# A nanobody against DNA polymerase III subunit chi

Let's begin with a phenylalanine. It sat in a loop of our target, the chi subunit of DNA polymerase III from Gammaproteobacteria, and side chains from the starting nanobody's framework and two of its binding loops, or CDRs, converged on it. Every structure and outcome here was computed, and none was measured.

The target sequence: MTQIDFYVLDQGNKREAESFACRLLEKAVQTSEVIYVHTASLLQAQQLDALLWTYREDSFLPHALYDEEKEAAIPIRIGFAAPDTDYLENMATNGLLVNLTTETPAFYRAFPRMMEIVFSDPSMQQLARERYRQYREEGHSINTHKIKAKEA

The starting nanobody: QVQLQESGGGLVQAGGSLRLSCAASGRDFSFIIMGWFRQAPGKEREFVTAIHWKDGKTNYADSVKGRFTISRDNAKNTAYLQMNSLKPEDTAVYYCAGTRRNARPTRGLPVYWGQGTQVTVSS

Computed backbone of the complex, before any changes:
Amino acid sequence: MTQIDFYVLDQGNKREAESFACRLLEKAVQTSEVIYVHTASLLQAQQLDALLWTYREDSFLPHALYDEEKEAAIPIRIGFAAPDTDYLENMATNGLLVNLTTETPAFYRAFPRMMEIVFSDPSMQQLARERYRQYREEGHSINTHKIKAKEA
Amino acid sequence: QVQLQESGGGLVQAGGSLRLSCAASGRDFSFIIMGWFRQAPGKEREFVTAIHWKDGKTNYADSVKGRFTISRDNAKNTAYLQMNSLKPEDTAVYYCAGTRRNARPTRGLPVYWGQGTQVTVSS
């Protein structure tokens, strides 16, 4: 059973949604020791990796790409493919999955908790509604949070 | 207490080079990431570069890629910033920053900041 939280932005472009993702990670790292961020591509993973240095002045969130840096104390890992089986086993107790893709990650059930970030783009919202319906039919607990641009 | 101290700032002509150092002093510290930020007069502080302490992986702001290089000396607990092909727009106070290993997630802020060193690039 995975607890799923949808964060639905009511306004904003892709840049603003990415900045919201960074602020969400900033808060999430305070309560989750290990966070895996799932992106659609190496390019998107690299863009988020860079953005986490710059989304807010003097931000210094410890993070790395999934295949880089072996320091276990780094809480945020960013990838674009399924993590190793051993990594997923370590997520079962306190891991957080953050989905920045438009598809359901095949490995999401290995995590006790998943966050979905939905841009204000109508096509992205439609894809997110399809994932919401899938999760509901599978019996997961789902919360939805509507995020106003001023609150981001 | 751990303290970060920058050195190596100064005045240099455009096209020149400077090397900044950031020495950590104190006891019983383990950095996981160290980096550099800069703040020009009247502007917000901005990211310049960071280095992961264990494997040496680096990230650079687009404005300095190819001109600046971060490195570290684990034995001396020191990070370095080699700045080449300097431009007047590189004029700023440069701050060293770091975060260390702990049993709990950080709050998204560096644990330590240096006091800053001035870099001035004249035309």

That residue was chi's Phe60, which formed a hydrophobic patch with its neighbours Trp53 and Pro62. Chi also offered an acidic stretch, with Glu68, Glu69 and Glu71, and a helix carrying Val29 and Gln30. Each variant altered the best nanobody so far, which I'll call the baseline.

## The hydrophobic patch

The first variant combined Gly35Arg in CDR1 with Gly108Leu in CDR3, and predicted affinity fell steeply. The glycines had only grazed chi's Phe60 and Glu26, respectively, and their replacements left no reliable pose. A long, charged side chain may have fitted badly beside the phenylalanine, though either substitution could have been responsible.

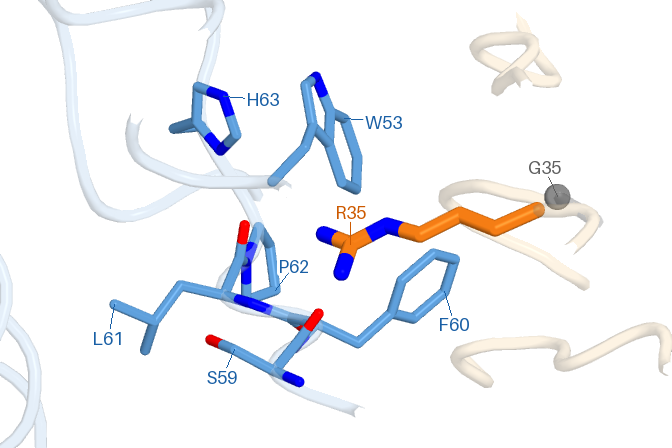
Gly35Arg is laid onto the earlier pose near chi's Trp53, Phe60 and Pro62, with the old side chain gray, the new one orange and target residues blue. Dashes in these pictures mark polar contacts in a single prediction; some don't hold up in repeat predictions, and the text doesn't count them.

Ile33Val in CDR1, together with Thr99Ser in CDR3, brought a large predicted loss. Both original side chains had rested on chi's Phe60 and Pro62, and the isoleucine also reached its Trp53. Each substitution removed just one methyl group, yet the nanobody could no longer be placed with confidence, suggesting that this patch needed a snug fit.

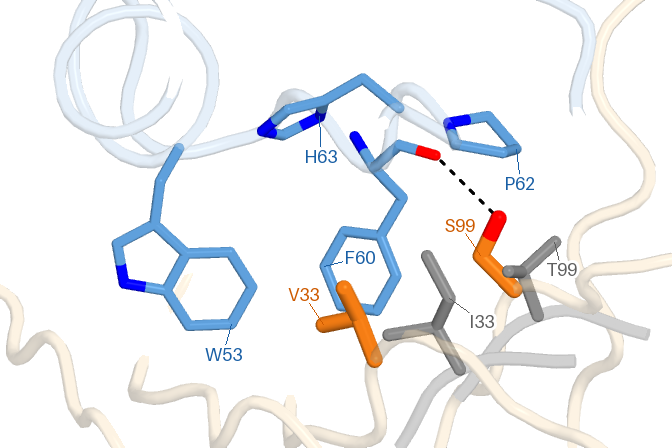
Ile33Val and Thr99Ser are shown with chi's Trp53, Phe60 and Pro62.

## CDR3 and the neighbouring helix

With Thr106Val and Arg107Tyr, predicted affinity was lower. The threonine had brushed chi's Val29, and the arginine had leaned on its Gln30. The pair removed a positive charge and made the loop more hydrophobic, but the resulting pose was too uncertain to show which change mattered.

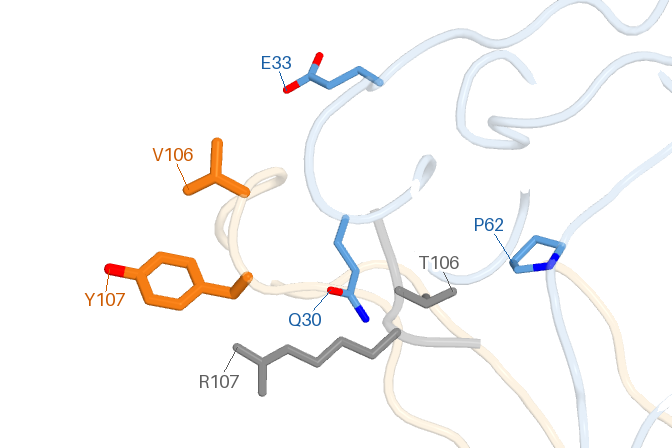
Thr106Val and Arg107Tyr are overlaid on the earlier pose beside chi's Gln30, Glu33 and Pro62.

Pro110Tyr, on its own, made the modelled interface deteriorate badly. The proline had no lasting contact with chi and the variant had no dependable pose, so contacts offered no explanation. Perhaps trading a rigid backbone ring for a bulky aromatic side chain reshaped CDR3.

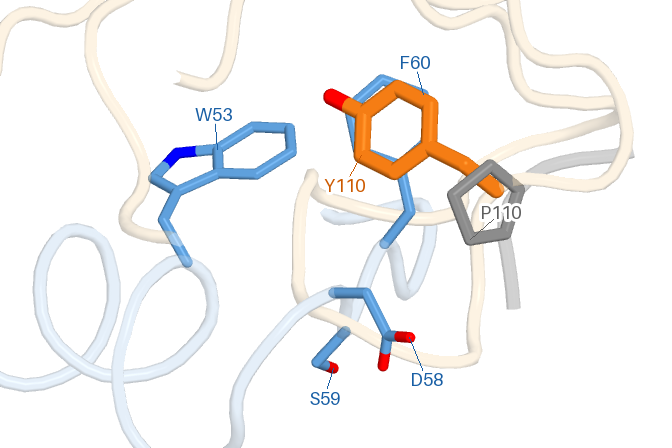
Pro110Tyr is placed on the earlier pose with chi's Trp53, Asp58 and Phe60.

Next came Gly108Arg, and predicted affinity rose. Where the glycine had scarcely reached chi's Glu26, the arginine lay against its Gln30. The benefit plausibly came from giving this position a side chain that could meet the helix, since no salt bridge appeared. This variant became the baseline.

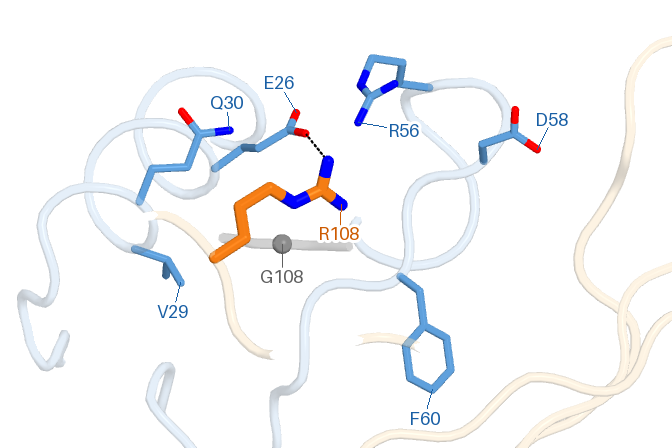
Gly108Arg is shown near chi's Glu26, Val29 and Gln30, with the old binder laid onto the new pose.

## CDR2 and the edges of the patch

Asp55Ile, in CDR2, was expected to reduce affinity. The aspartate had sat close to the like charge of chi's Glu69, but had also shared hydrogen bonds with it through both backbones. Isoleucine touched chi's Glu68 and Glu69 without those bonds. The nanobody's His52 also lost chi's Glu69, while its Ile32 and Arg101 lost chi's Glu71. Apparently that network was worth more than relief from repulsion.

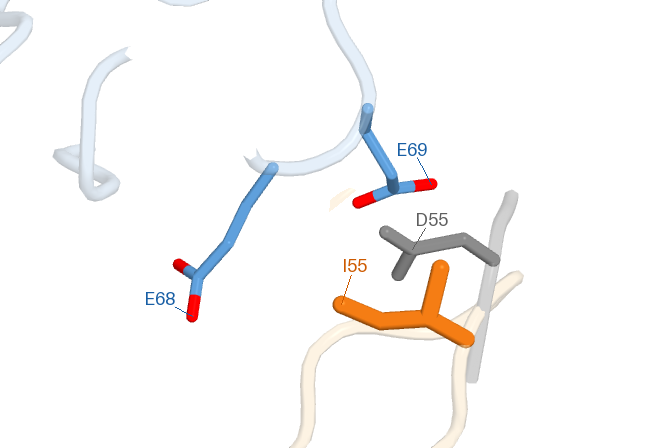
Asp55Ile appears beside chi's Glu68 and Glu69.

Pairing Asn59Asp in CDR2 with Arg108Phe in CDR3 sent predicted affinity far lower. The asparagine had hydrogen-bonded to chi's Asp49, and the arginine had met its Gln30. No trustworthy pose emerged. Setting one carboxylate opposite another was a likely problem, but I couldn't separate it from the new aromatic ring.

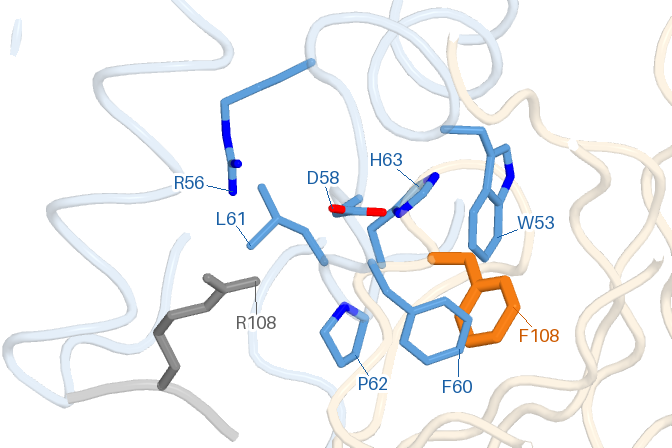
Arg108Phe is superimposed on the earlier pose near chi's Trp53, Arg56 and Phe60.

Leu109Arg, in CDR3, produced a heavy predicted loss. The leucine had nestled against chi's Pro62 and Pro75, and with arginine there was no convincing placement. Proline rings offer nothing to compensate a positive charge, which probably made them poor partners.

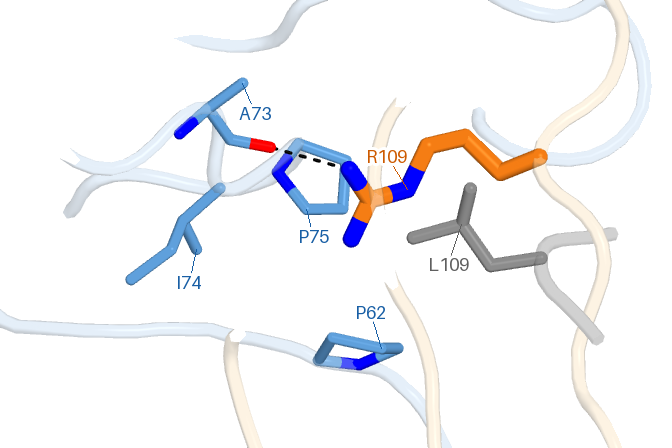
Leu109Arg is drawn with chi's Pro62, Ile74 and Pro75.

After Ile32Asn in CDR1, the modelled interface deteriorated sharply. Packing against chi's Glu71 and Ile74 gave way to a hydrogen bond with the backbone of its Ala73, and the nanobody's Arg101 lost its salt bridge to chi's Glu71. The new bond seemed a poor exchange for both.

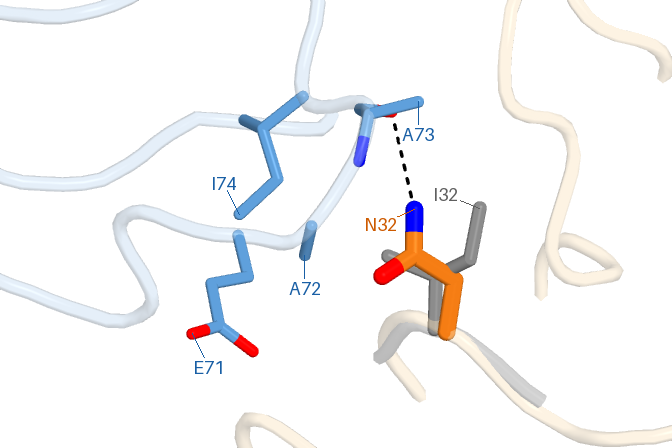
Ile32Asn is shown alongside chi's Glu71, Ala73 and Ile74.

Ala50Pro, in CDR2, was expected to reduce affinity greatly. The alanine had tucked against chi's Trp53, whereas the proline variant could not be positioned reliably. Proline restricts the backbone and lacks an amide hydrogen, so it may have distorted the strand facing that tryptophan.

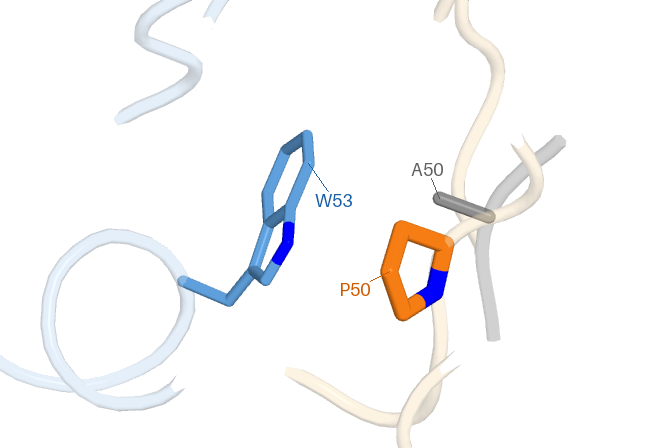
Ala50Pro appears next to chi's Trp53.

When Lys54Tyr in CDR2 was combined with Arg101Val in CDR3, predicted affinity fell a long way. Tyrosine preserved the lysine's packing and backbone hydrogen bond with chi's Glu69. Valine, however, gave up the salt bridge to chi's Glu71, and the nanobody's Ile32 lost that glutamate too. The nanobody's own Trp53 gained a backbone hydrogen bond to chi's Glu69, and its Trp113 reached chi's Phe60, but these did not compensate. The contacts pointed toward the valine, although it was never tested alone.

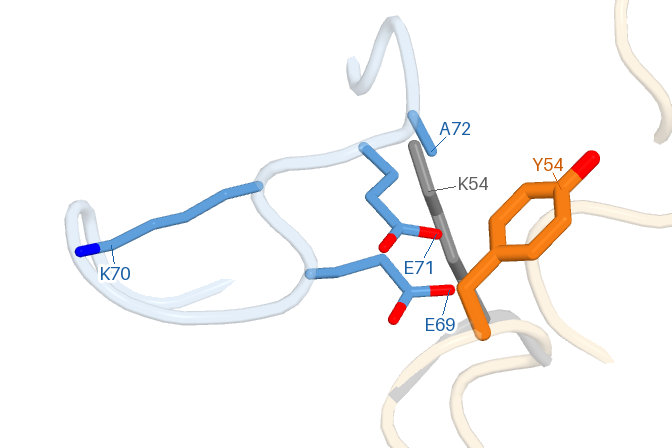
Lys54Tyr is drawn with chi's Glu69, Lys70 and Glu71.

## CDR3 and CDR1, from helix to patch

Asn102Thr and Arg108Ala, both in CDR3, gave a predicted gain. Position 102 made no stable contact before or after, while position 108 traded chi's Gln30 for its Val29. A methyl group against valine was a reasonable nonpolar match, and the arginine's charge was evidently dispensable here. Neither substitution could claim the credit alone, and both entered the baseline.

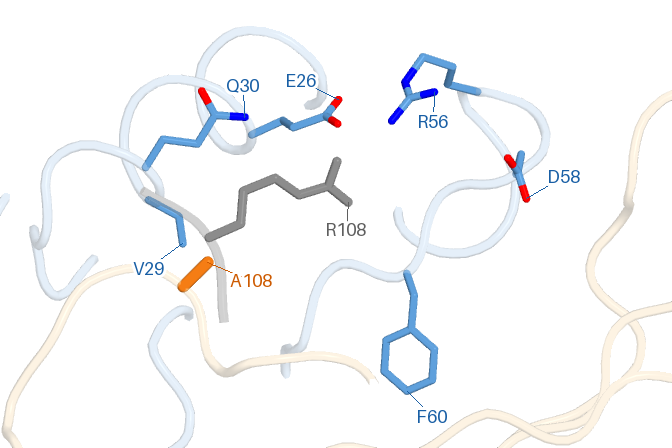
Arg108Ala is shown near chi's Glu26, Val29 and Gln30.

With Ile33Tyr in CDR1 and Ala97Val in CDR3, predicted affinity was much lower. The isoleucine had spanned chi's Trp53, Phe60 and Pro62, and the alanine had touched the same phenylalanine. Both replacements were larger, and no credible pose remained, so I suspected crowding.

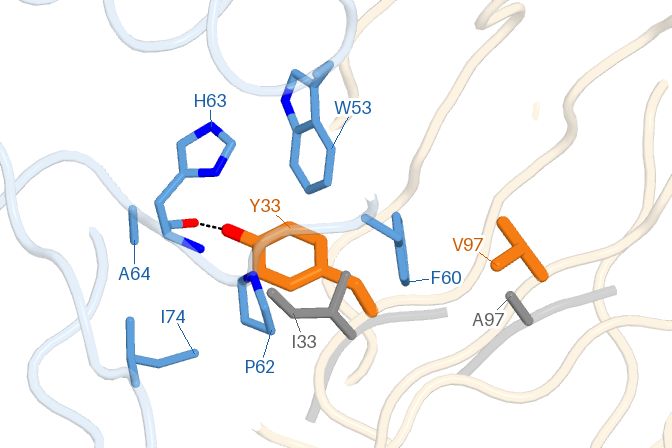
Ile33Tyr and Ala97Val appear with chi's Trp53, Phe60 and Pro62.

Ile32Gln and Gly35Lys, both in CDR1, made the modelled interface deteriorate severely. The isoleucine had lain against chi's Glu71 and Ile74, and the glycine just within reach of its Phe60. The new arrangement was uncertain, but the result echoed the earlier variants with a polar residue at position 32 or a long cation at position 35.

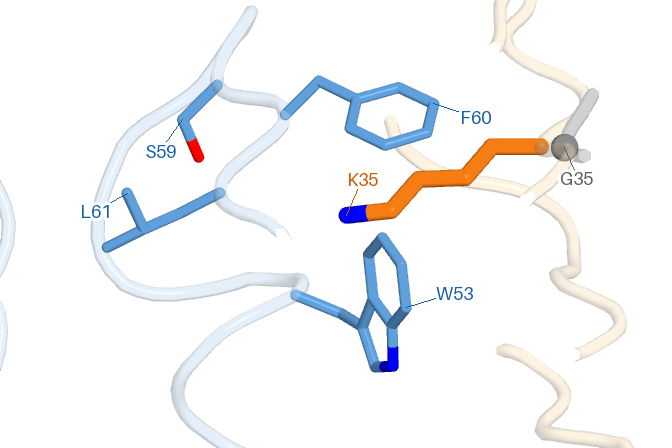
Gly35Lys is laid onto the earlier pose beside chi's Trp53, Ser59 and Phe60.

Ala97Ser plus Arg107Gln, in CDR3, led to a large predicted loss. Serine still met chi's Phe60, but glutamine only skimmed its Ser32 and Glu33, where arginine had rested against that serine. The nanobody's Ile32 and Arg101 again lost chi's Glu71, although its Ile32 gained chi's Ala72 and its Val111 gained chi's Pro62. A hydroxyl in nonpolar surroundings, or less positive charge near an acidic surface, could have been the cause.

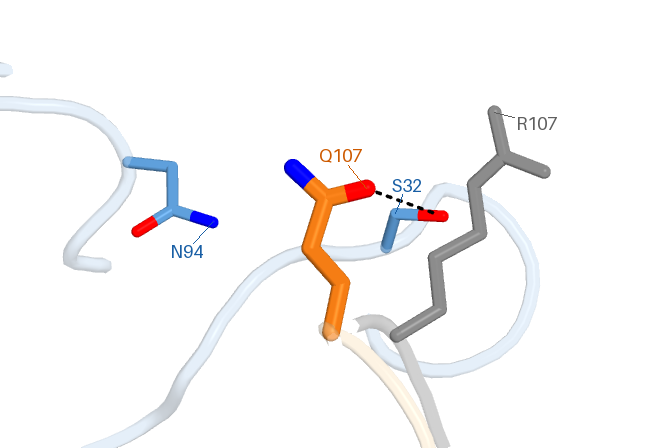
Arg107Gln is shown with chi's Ser32 and Asn94, the old binder overlaid on the new pose.

Ile33Arg alone made predicted affinity fall sharply. Arginine still touched chi's Trp53 and Phe60 and hydrogen-bonded to the backbone of its Ser59, but it lost chi's Pro62, and the nanobody sat differently. Together with the valine and tyrosine variants, this suggested that both the shape and the hydrophobicity of isoleucine mattered.

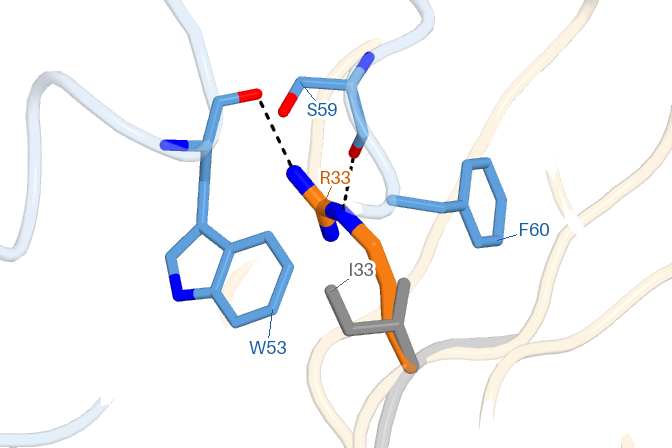
Ile33Arg is drawn near chi's Trp53, Ser59 and Phe60, with the old binder laid onto the new pose.

## The CDR3 loop and the CDR2 strand

With Ala103Pro and Pro110Lys in CDR3, the modelled interface improved. Neither position held a steady contact before or after, but the pose shifted. The nanobody's Ile32 gained chi's Pro62, its Ala50 reached chi's Phe60, and its Arg45 made a backbone hydrogen bond to chi's Glu57. In exchange, the nanobody's Ile32, Glu44 and His52 stopped packing against chi's Glu71, Glu57 and Ala64, respectively. The effect was presumably indirect, through loop shape, and it showed that proline was not essential at position 110. Both substitutions joined the baseline.

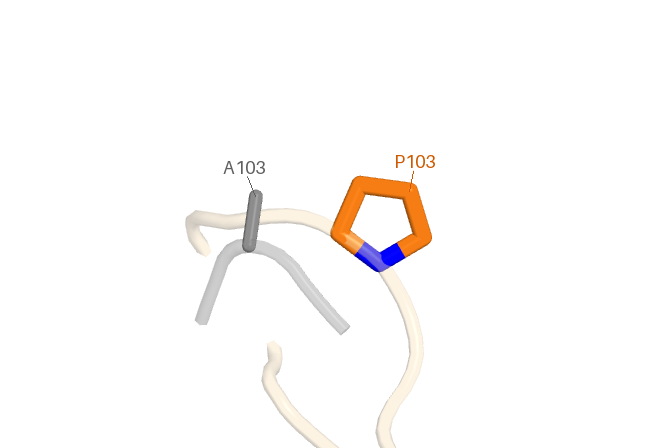
Ala103Pro is shown with the old binder laid onto the new pose and no target residue near enough to draw.

Ala50Trp with His52Glu, in CDR2, was expected to reduce affinity substantially. Tryptophan kept alanine's contacts with chi's Trp53 and Phe60 and added its Ala64. Glutamate stayed against chi's Ile74 but lost histidine's hydrogen bond to the backbone of chi's His63. In the nanobody framework, Glu44 moved away from the like charge of chi's Glu57, but Arg45 lost its bonds to chi's Glu57 and Asp58. The extra packing apparently could not repay the polar losses.

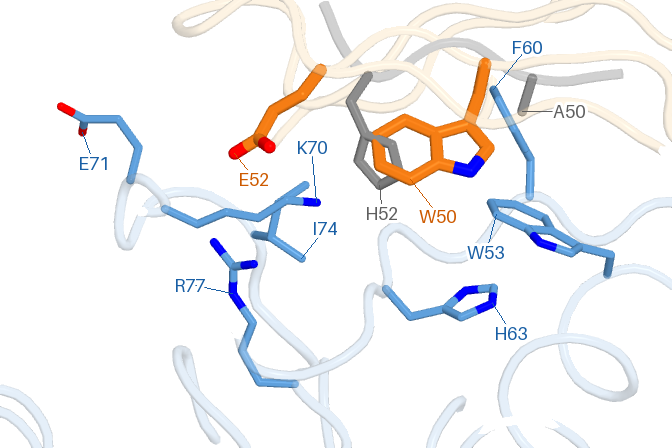
Ala50Trp and His52Glu appear among chi's Trp53, Phe60, His63 and Ile74.

## The whole interface

The best design carried Asn102Thr, Ala103Pro, Gly108Ala and Pro110Lys, all in CDR3. Its interface was modelled with confidence, and its predicted affinity was far higher than at the start.

The final nanobody: QVQLQESGGGLVQAGGSLRLSCAASGRDFSFIIMGWFRQAPGKEREFVTAIHWKDGKTNYADSVKGRFTISRDNAKNTAYLQMNSLKPEDTAVYYCAGTRRTPRPTRALKVYWGQGTQVTVSS

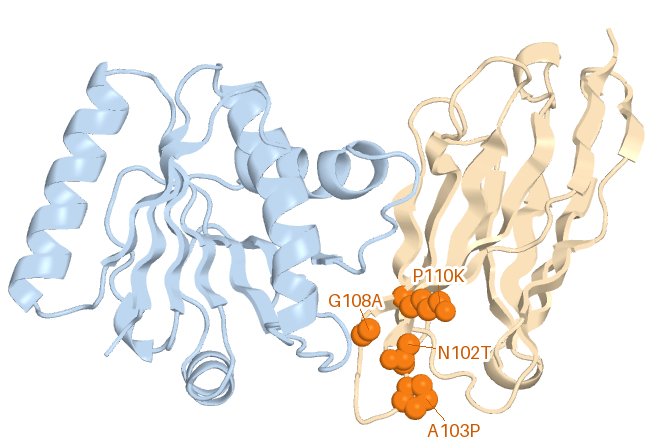
The final complex shows chi in pale blue and the nanobody in pale orange, with side chains that differ from the start as orange spheres.

So what did chi want from a binder? The predictions favored a close, largely nonpolar fit over its Trp53, Phe60 and Pro62. On the nanobody, that meant isoleucine at 33, aromatic rings at 37 and 47, small residues at 35, 50 and 97, and threonine at 99, flanked by hydrophobic Ile32 and Leu109.

Around that core, they favored polar anchors. The nanobody's His52 bonded to chi's backbone, while its Arg45 and Arg107 formed salt bridges with chi's Asp58 and Glu33, respectively. Its Arg101, earlier paired with chi's Glu71, ended up bonding to the backbone of chi's Val29 and Glu33.

The predictions argued against adding bulk or charge over the patch, trimming its partners, or trading hydrogen bonds for hydrophobic surface. They favored keeping that core intact and tuning CDR3 positions that began with little or no contact, where the choice of side chain still mattered.